Designing a nanobody against limonene-1,2-epoxide hydrolase

The target is limonene-1,2-epoxide hydrolase from Mycobacteriaceae. The site on it combines a proline-rich loop near the N-terminus, a helical patch bearing charged side chains, and a neighboring strand.

Target sequence: MTDDAPDPPLPIATDHTAIVQKFLFAMAEQDFDTIESLAAPDLVWQNVGLPTLRGRSRIMKLLRRGEGKFGFLVKFHRIAADERSREERSGTDERSREGQTGTGSTVLTERTDALIFGPLRLQFWVCGTFEINDAGQITLWRDYFDFFDAMVKAPLRAVAGLAVPSLRPTF

The binder is a 117-residue nanobody that starts as: EVQLVESGGGLVQPGRSLTLSCAASGSDISIISLGWYRQAPGKQRELVAAILNENIVYADSVKGRFTISRDNAKNSIYLQMNSLRPEDTALYYCARLRLSKDTVDYWGQGTQVTVSS

Here is the predicted structure of the unmutated complex.
Amino acid sequence: MTDDAPDPPLPIATDHTAIVQKFLFAMAEQDFDTIESLAAPDLVWQNVGLPTLRGRSRIMKLLRRGEGKFGFLVKFHRIAADERSREERSGTDERSREGQTGTGSTVLTERTDALIFGPLRLQFWVCGTFEINDAGQITLWRDYFDFFDAMVKAPLRAVAGLAVPSLRPTF
Amino acid sequence: EVQLVESGGGLVQPGRSLTLSCAASGSDISIISLGWYRQAPGKQRELVAAILNENIVYADSVKGRFTISRDNAKNSIYLQMNSLRPEDTALYYCARLRLSKDTVDYWGQGTQVTVSS
Repeated sequence: MTDDAPDPPLPIATDHTAIVQKFLFAMAEQDFDTIESLAAPDLVWQNVGLPTLRGRSRIMKLLRRGEGKFGFLVKFHRIAADERSREERSGTDERSREGQTGTGSTVLTERTDALIFGPLRLQFWVCGTFEINDAGQITLWRDYFDFFDAMVKAPLRAVAGLAVPSLRPTF
Repeated sequence: EVQLVESGGGLVQPGRSLTLSCAASGSDISIISLGWYRQAPGKQRELVAAILNENIVYADSVKGRFTISRDNAKNSIYLQMNSLRPEDTALYYCARLRLSKDTVDYWGQGTQVTVSS
């Protein structure tokens, strides 16, 4: 490739919280190859209250089917990694001693997500739990959101925003 | 396919203010990540401020003095630069960020800001 000057640093952290941010930003950018590379083969996708989806291949098939059909935006209000020592995590399971070489973690998020369907902006609160294995891949993607807010109030706000611009949801 | 055109650079005295504008075309800025970078003579290009999807970040050296903002109706972002110092002298670039790739997709041509007496 070209021998240009090095790319400037991007404003993303370099720890396990960065993996989750990159995953969701890749979702927003519809970069499905990056999403897939960050997903473990045994990925579990939960939207609490709905049926659980298991397996990277199945989940990626569903995500790719949505390409170009709607937009996704995310604002992080809080993000934190539980980077507990391997000894503490290892101590909760008999196989923990064998996992002394691992560095897996849990990442918790508080976000506002928006789904964009043409002029409609469906915006709702989400709390999410992500688990990440030693290879830096996500094994669990669990989102919690209030069904009444997401399925009733957010659509009503989206429609109201079309009729009255001052009511349009924003972050 | 996005195009970025910067404006608003110029010569300004220390302690004064300046607003940079970046007009985007070819893409809706409400759904992409954009930012301001700067390059001082003999220095590496560095991040100044960015809107990452819906998250705003600032370099430590400009926090409290610079404010990035977005006007979706004009499909533009702005950099309000207050309390300017000689070390803020640089060529300022608007950039489209591709966060999933850890790259900048497109650089604007840049607008010069010079802070001197």

Structures and changes in binding alike come from computation, not from experiment. Numbering runs sequentially along each chain rather than by an antibody scheme, and residues belong to the binder unless marked as the target's.

Initially, the binder's framework lies against target Pro8 and Pro11. Of its three variable loops, CDR2 meets the strand and CDR3 the helical patch. Each candidate is made from, and compared with, the best design so far, called the incumbent.

The first candidate changes leucine 99 to tyrosine in CDR3, and in the model it looks like a far worse binder than the incumbent. Leu99 rests against target Ile12 and Phe25 while its backbone hydrogen-bonds to target Glu29. The variant cannot be placed reliably, so its contacts are unknown. Plausibly, the larger ring and its hydroxyl do not suit this hydrophobic space.

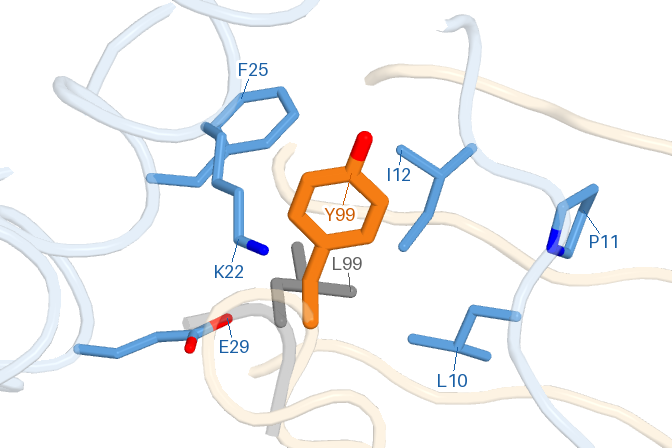
Leucine 99 (gray) to tyrosine (orange), with target residues in blue, including Ile12, Phe25 and Glu29. Here and below, any dashes link polar atoms that lie close in one sampled model; a bond that most other predictions lack is treated as absent in the text.

With asparagine 55 changed to glutamate in CDR2, predicted affinity probably sinks below the incumbent's. Asn55 hydrogen-bonds to the backbone of target Val74 and Phe76. Glutamate keeps a contact with target Lys75 but loses both bonds, and the binder shifts. A likely reason is that an amide can donate hydrogen bonds, whereas a carboxylate only accepts them.

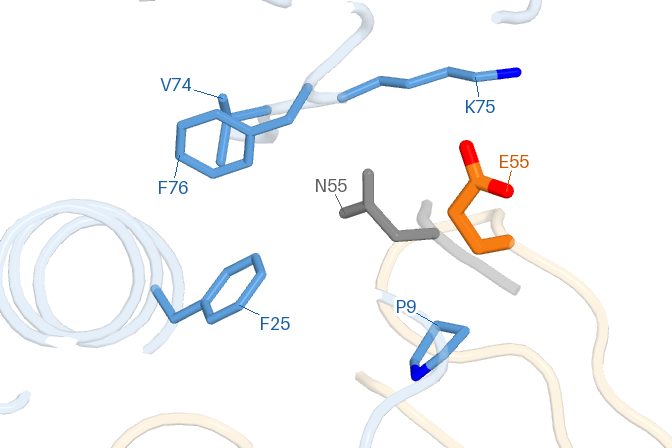
Asparagine 55 to glutamate, beside target Val74, Lys75 and Phe76.

In silico, alanine 50 to isoleucine in CDR2 should lower affinity for the target. Ala50 only grazes target Pro11. Isoleucine sits against it, and Leu97 gains target Leu10, but Leu52 loses target Pro11 and Asn53 loses target Phe25. The added bulk seems to come at its neighbors' expense.

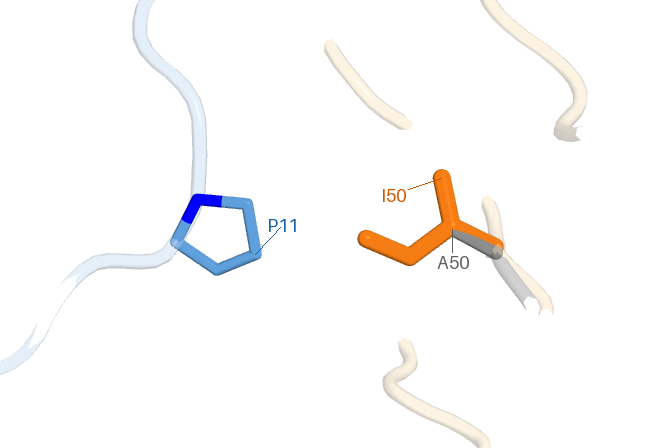
Alanine 50 to isoleucine, beside target Pro11.

The next candidate pairs glutamate 54 to phenylalanine in CDR2 with arginine 98 to histidine in CDR3, and computation places it far below the incumbent. Glu54 touches target Phe171, and Arg98 lies against target Glu29. No trustworthy arrangement emerges for the variant. Losing a positive charge beside an acid may hurt, but the two substitutions cannot be separated.

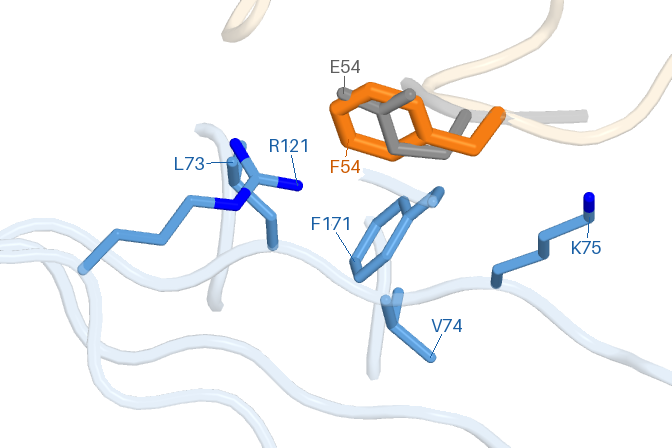
Glutamate 54 to phenylalanine, with target Leu73, Lys75, Arg121 and Phe171.

For arginine 98 to tyrosine with serine 100 to threonine, both in CDR3, the prediction is strongly unfavorable. Ser100 nestles among target Ala26, Asp31 and Thr34 and hydrogen-bonds to target Glu29 and Asp31. The variant has no dependable modelled position. Threonine's extra methyl may crowd this niche, or the missing arginine may matter.

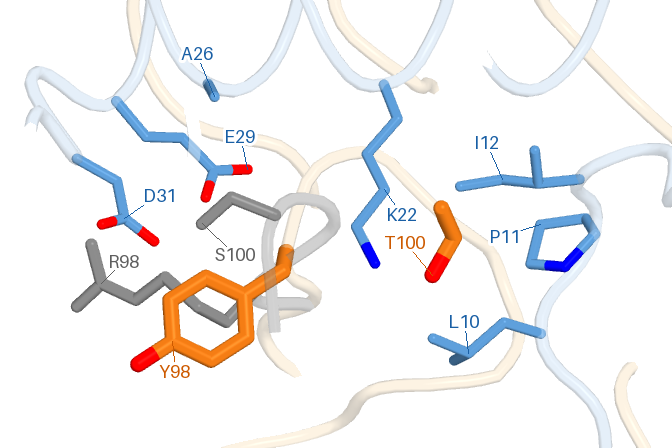
Serine 100 to threonine and arginine 98 to tyrosine, overlaid on the earlier design's pose, with target Ala26, Glu29 and Asp31.

The lysine 101 to glutamate variant, also in CDR3, looks like a worse binder in the model. Lys101 forms a salt bridge with target Asp31, and glutamate replaces it with two negative charges close together. New contacts, Tyr93 with target Met1 and Val104 with target Asp7, apparently do not offset the repulsion.

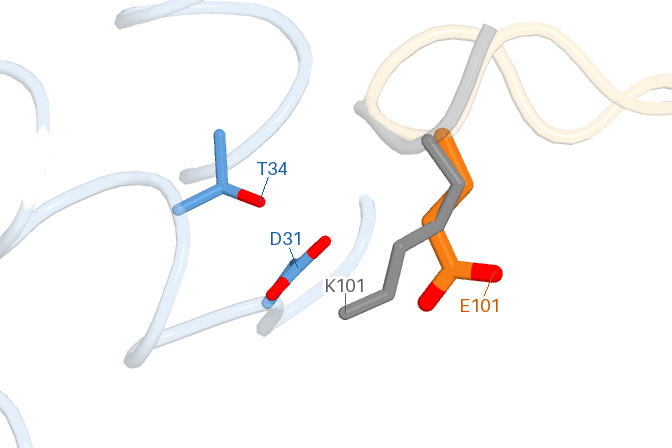
Lysine 101 to glutamate, beside target Asp31 and Thr34.

With asparagine 53 to tyrosine in CDR2 and serine 100 to histidine in CDR3, predicted affinity probably falls far below the incumbent's. Asn53 touches target Phe25 and Leu73 and hydrogen-bonds to the backbone of target Val74. Both substitutions put rings where small hydrogen-bonding residues sit, so either might obstruct the fit, though there is no reliable complex to inspect.

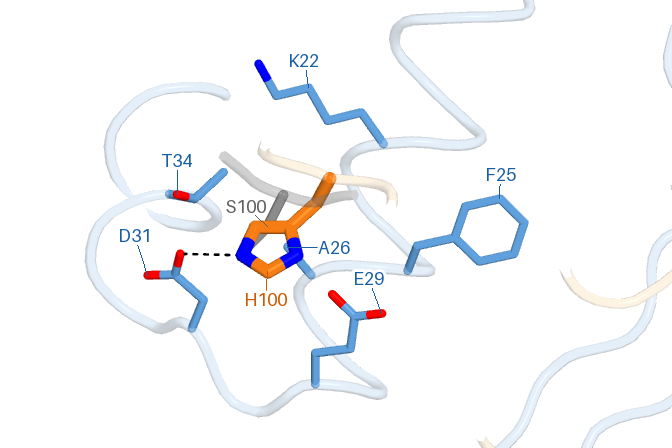
Serine 100 to histidine, among target Ala26, Glu29, Asp31 and Thr34.

In silico, serine 30 to aspartate in CDR1 should raise affinity. Ser30 just brushes target Leu73, and Asp30 has no lasting contact with the target. Elsewhere, Ile32 gains target Ala28 while Leu99 loses target Ile12. These contacts do not explain the improvement. The candidate becomes the incumbent, and Asp30 is carried forward.

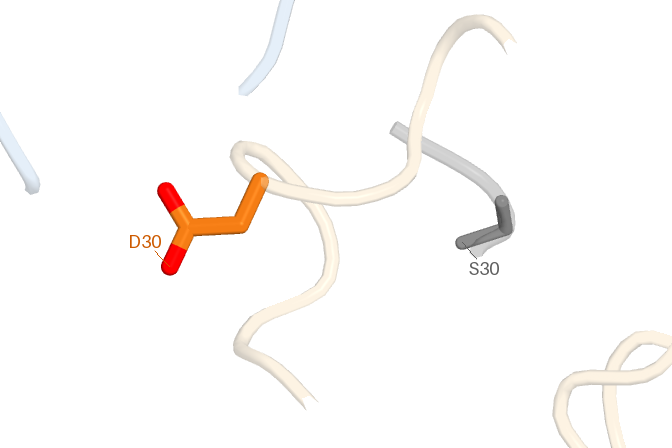
Serine 30 to aspartate, with the old binder overlaid on the new pose and no target residue near enough to draw.

Alanine 50 to asparagine with leucine 52 to glutamate, both in CDR2, is computed to rank far below the incumbent. Before and after, position 50 has no stable contact and position 52 only skims target Phe25. The binder shifts, however. Although Asp30, Ile32 and Arg98 gain contacts, Asn53 loses target Phe25 and Leu73, and Glu54 loses target Phe171. Added polarity near a hydrophobic surface may unseat CDR2.

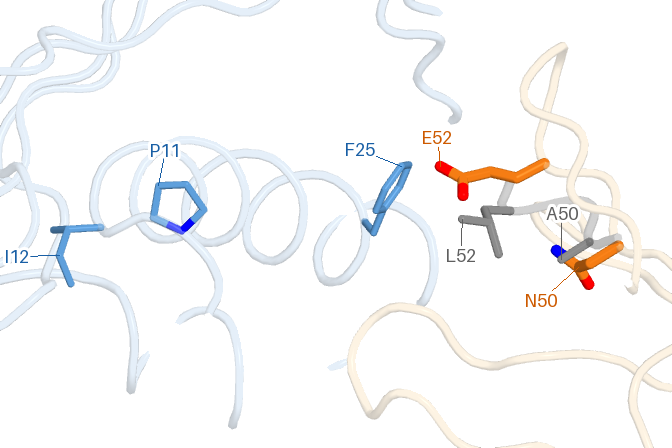
Leucine 52 to glutamate and alanine 50 to asparagine, with target Pro11, Ile12 and Phe25.

For glutamate 54 to arginine in CDR2 with leucine 99 to arginine in CDR3, the predicted effect is very unfavorable. Arg54 keeps target Phe171 and adds target Lys75, but sits near the like charge of target Arg121. Arg99 retains leucine's contacts while bringing a charge against target Phe25. The binder moves, with Asp30 forming a salt bridge to target Arg121 and Ile32 leaving target Ala28. Either new charge could be responsible.

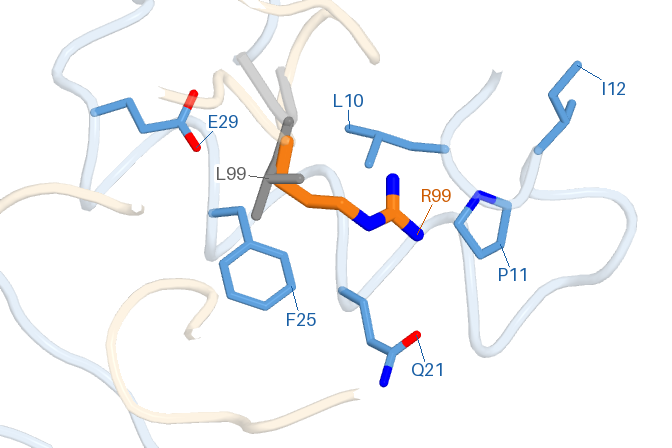
Leucine 99 to arginine, with target Ile12, Phe25 and Glu29.

A candidate combining isoleucine 32 to leucine in CDR1 with glutamate 54 to valine in CDR2 looks like a better binder in the model. Position 32 keeps target Ala28 and trades target Leu73 for target Glu29. Where Glu54 touches only target Phe171, Val54 also reaches target Leu73 and Lys75. A compact hydrophobic residue plausibly suits that patch, but neither substitution can be credited alone. Both join Asp30 in the new incumbent.

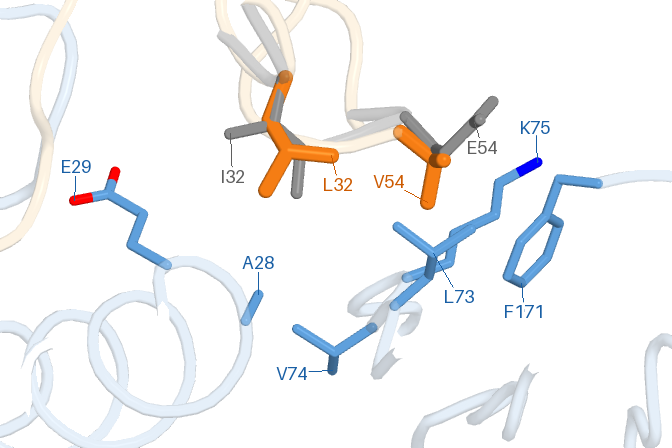
Glutamate 54 to valine and isoleucine 32 to leucine, with target Ala28, Glu29, Leu73, Lys75 and Phe171.

With valine 54 to phenylalanine in CDR2 and aspartate 102 to glycine in CDR3, computed affinity probably drops far below the incumbent's. Phe54 keeps target Leu73 and Phe171 but loses target Lys75, and Asn55 loses its hydrogen bond to target Val74. Glycine gives up the salt bridge from Asp102 to target Lys22 and merely grazes target Leu10. Crowding at the strand and the lost charge pair could both contribute.

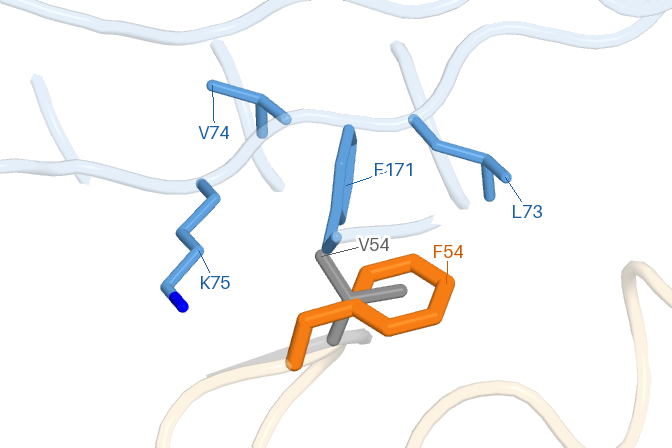
Valine 54 to phenylalanine, with target Leu73, Val74, Lys75 and Phe171.

In silico, aspartate 102 to glutamate with threonine 103 to arginine, both in CDR3, should leave affinity about unchanged. Glu102 preserves the salt bridge to target Lys22, and Arg103, like threonine, scarcely reaches target Asp7 and Leu10. This suggests that position 102 tolerates either acid. Neither substitution is carried forward.

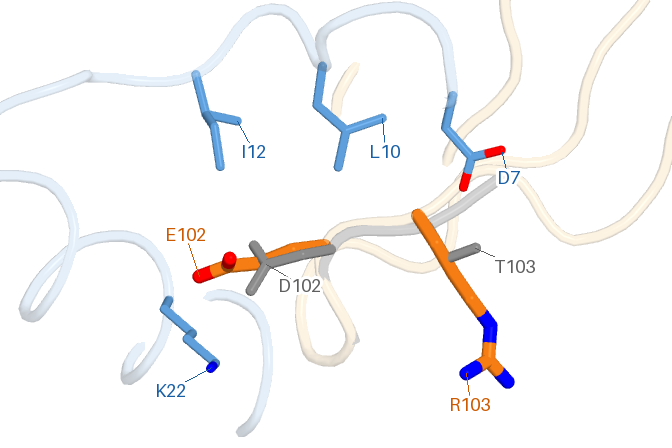
Aspartate 102 to glutamate and threonine 103 to arginine, with target Asp7, Leu10 and Lys22.

For isoleucine 29 to histidine in CDR1 with asparagine 53 to leucine in CDR2, modelling places the candidate far below the incumbent. Ile29 leans on target Glu29 and Gln30, whereas histidine makes no consistent contact. Leu53 touches target Phe25 and Ala28, but its side chain cannot reproduce asparagine's hydrogen bond to target Val74. Val54 also loses target Leu73. Losses in either loop could account for the result.

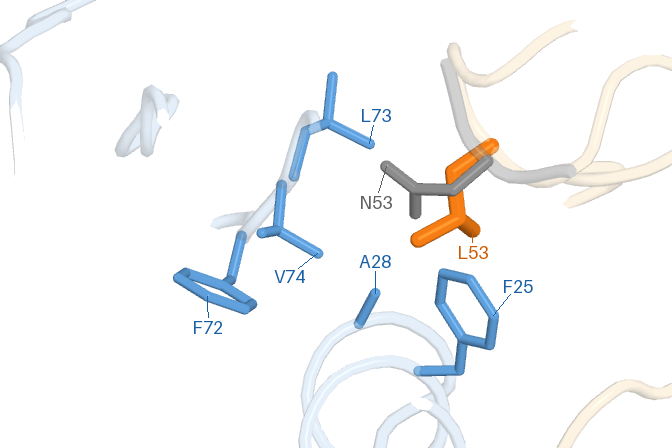
Asparagine 53 to leucine, with target Phe25, Ala28, Leu73 and Val74.

Leucine 52 to methionine in CDR2 with leucine 97 to tyrosine in CDR3 is predicted to be strongly unfavorable. Both leucines rest on target Pro11, and Leu97 also meets target Leu10. Their replacements contact target Pro8 instead. The binder shifts, Leu47 leaves target Pro11, and Asn53 and Val54 leave target Leu73. The longer side chains may displace the binder along the proline-rich loop.

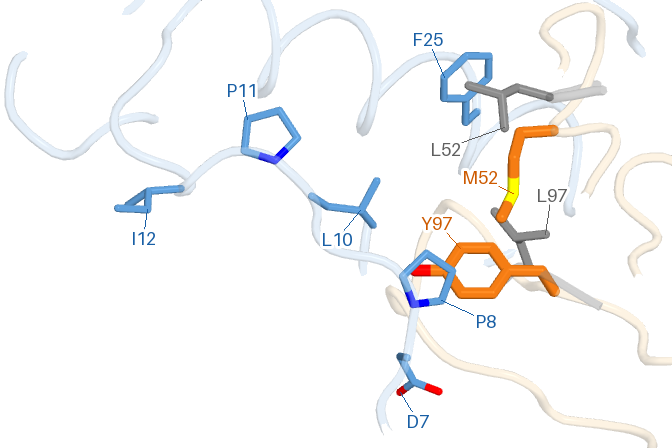
Leucine 97 to tyrosine and leucine 52 to methionine, with target Pro8, Leu10 and Pro11.

The best design overall carries serine 30 to aspartate, isoleucine 32 to leucine and glutamate 54 to valine. It is predicted to bind far better than the starting design, and its interface is modelled with confidence.

Final sequence: EVQLVESGGGLVQPGRSLTLSCAASGSDIDILSLGWYRQAPGKQRELVAAILNVNIVYADSVKGRFTISRDNAKNSIYLQMNSLRPEDTALYYCARLRLSKDTVDYWGQGTQVTVSS

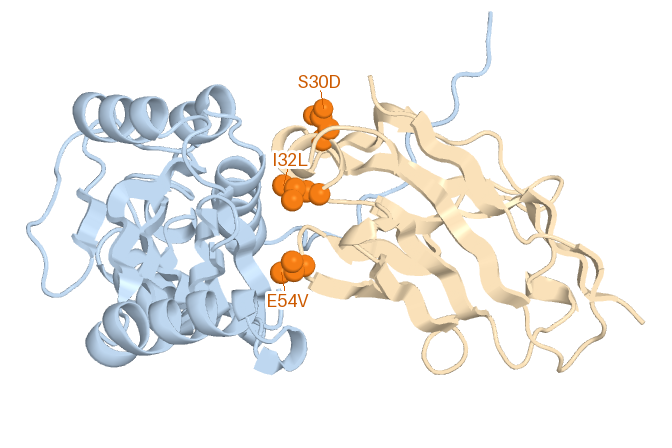
The whole final complex, with the target pale blue, the binder pale orange and the side chains that differ from the start as orange spheres.

Along the target's strand, the predictions favor asparagines at binder positions 53 and 55 for hydrogen bonds to the backbone, with valine between them. In CDR1 they favor Ile29, Asp30 and Leu32, although the benefit of Asp30 is unexplained and Leu32 appears only together with Val54. At the helical patch they favor hydrophobic Leu99, small polar Ser100 and complementary charges: Arg98 for target Glu29, Lys101 for target Asp31, and an acid at 102 for target Lys22. Over the proline-rich loop, the favored design lays Leu47, Leu52, Val57 and Leu97 on target Pro11, and Tyr37 and Trp107 on target Pro8.

The predictions argue against an acid at 55 or 101, isoleucine at 50 and tyrosine at 99. Less certainly, because the evidence comes from paired substitutions, they also disfavor rings at 29, 53, 54, 97, 98 or 100, an acid at 52, arginine at 54 or 99, and removing the charge at 102.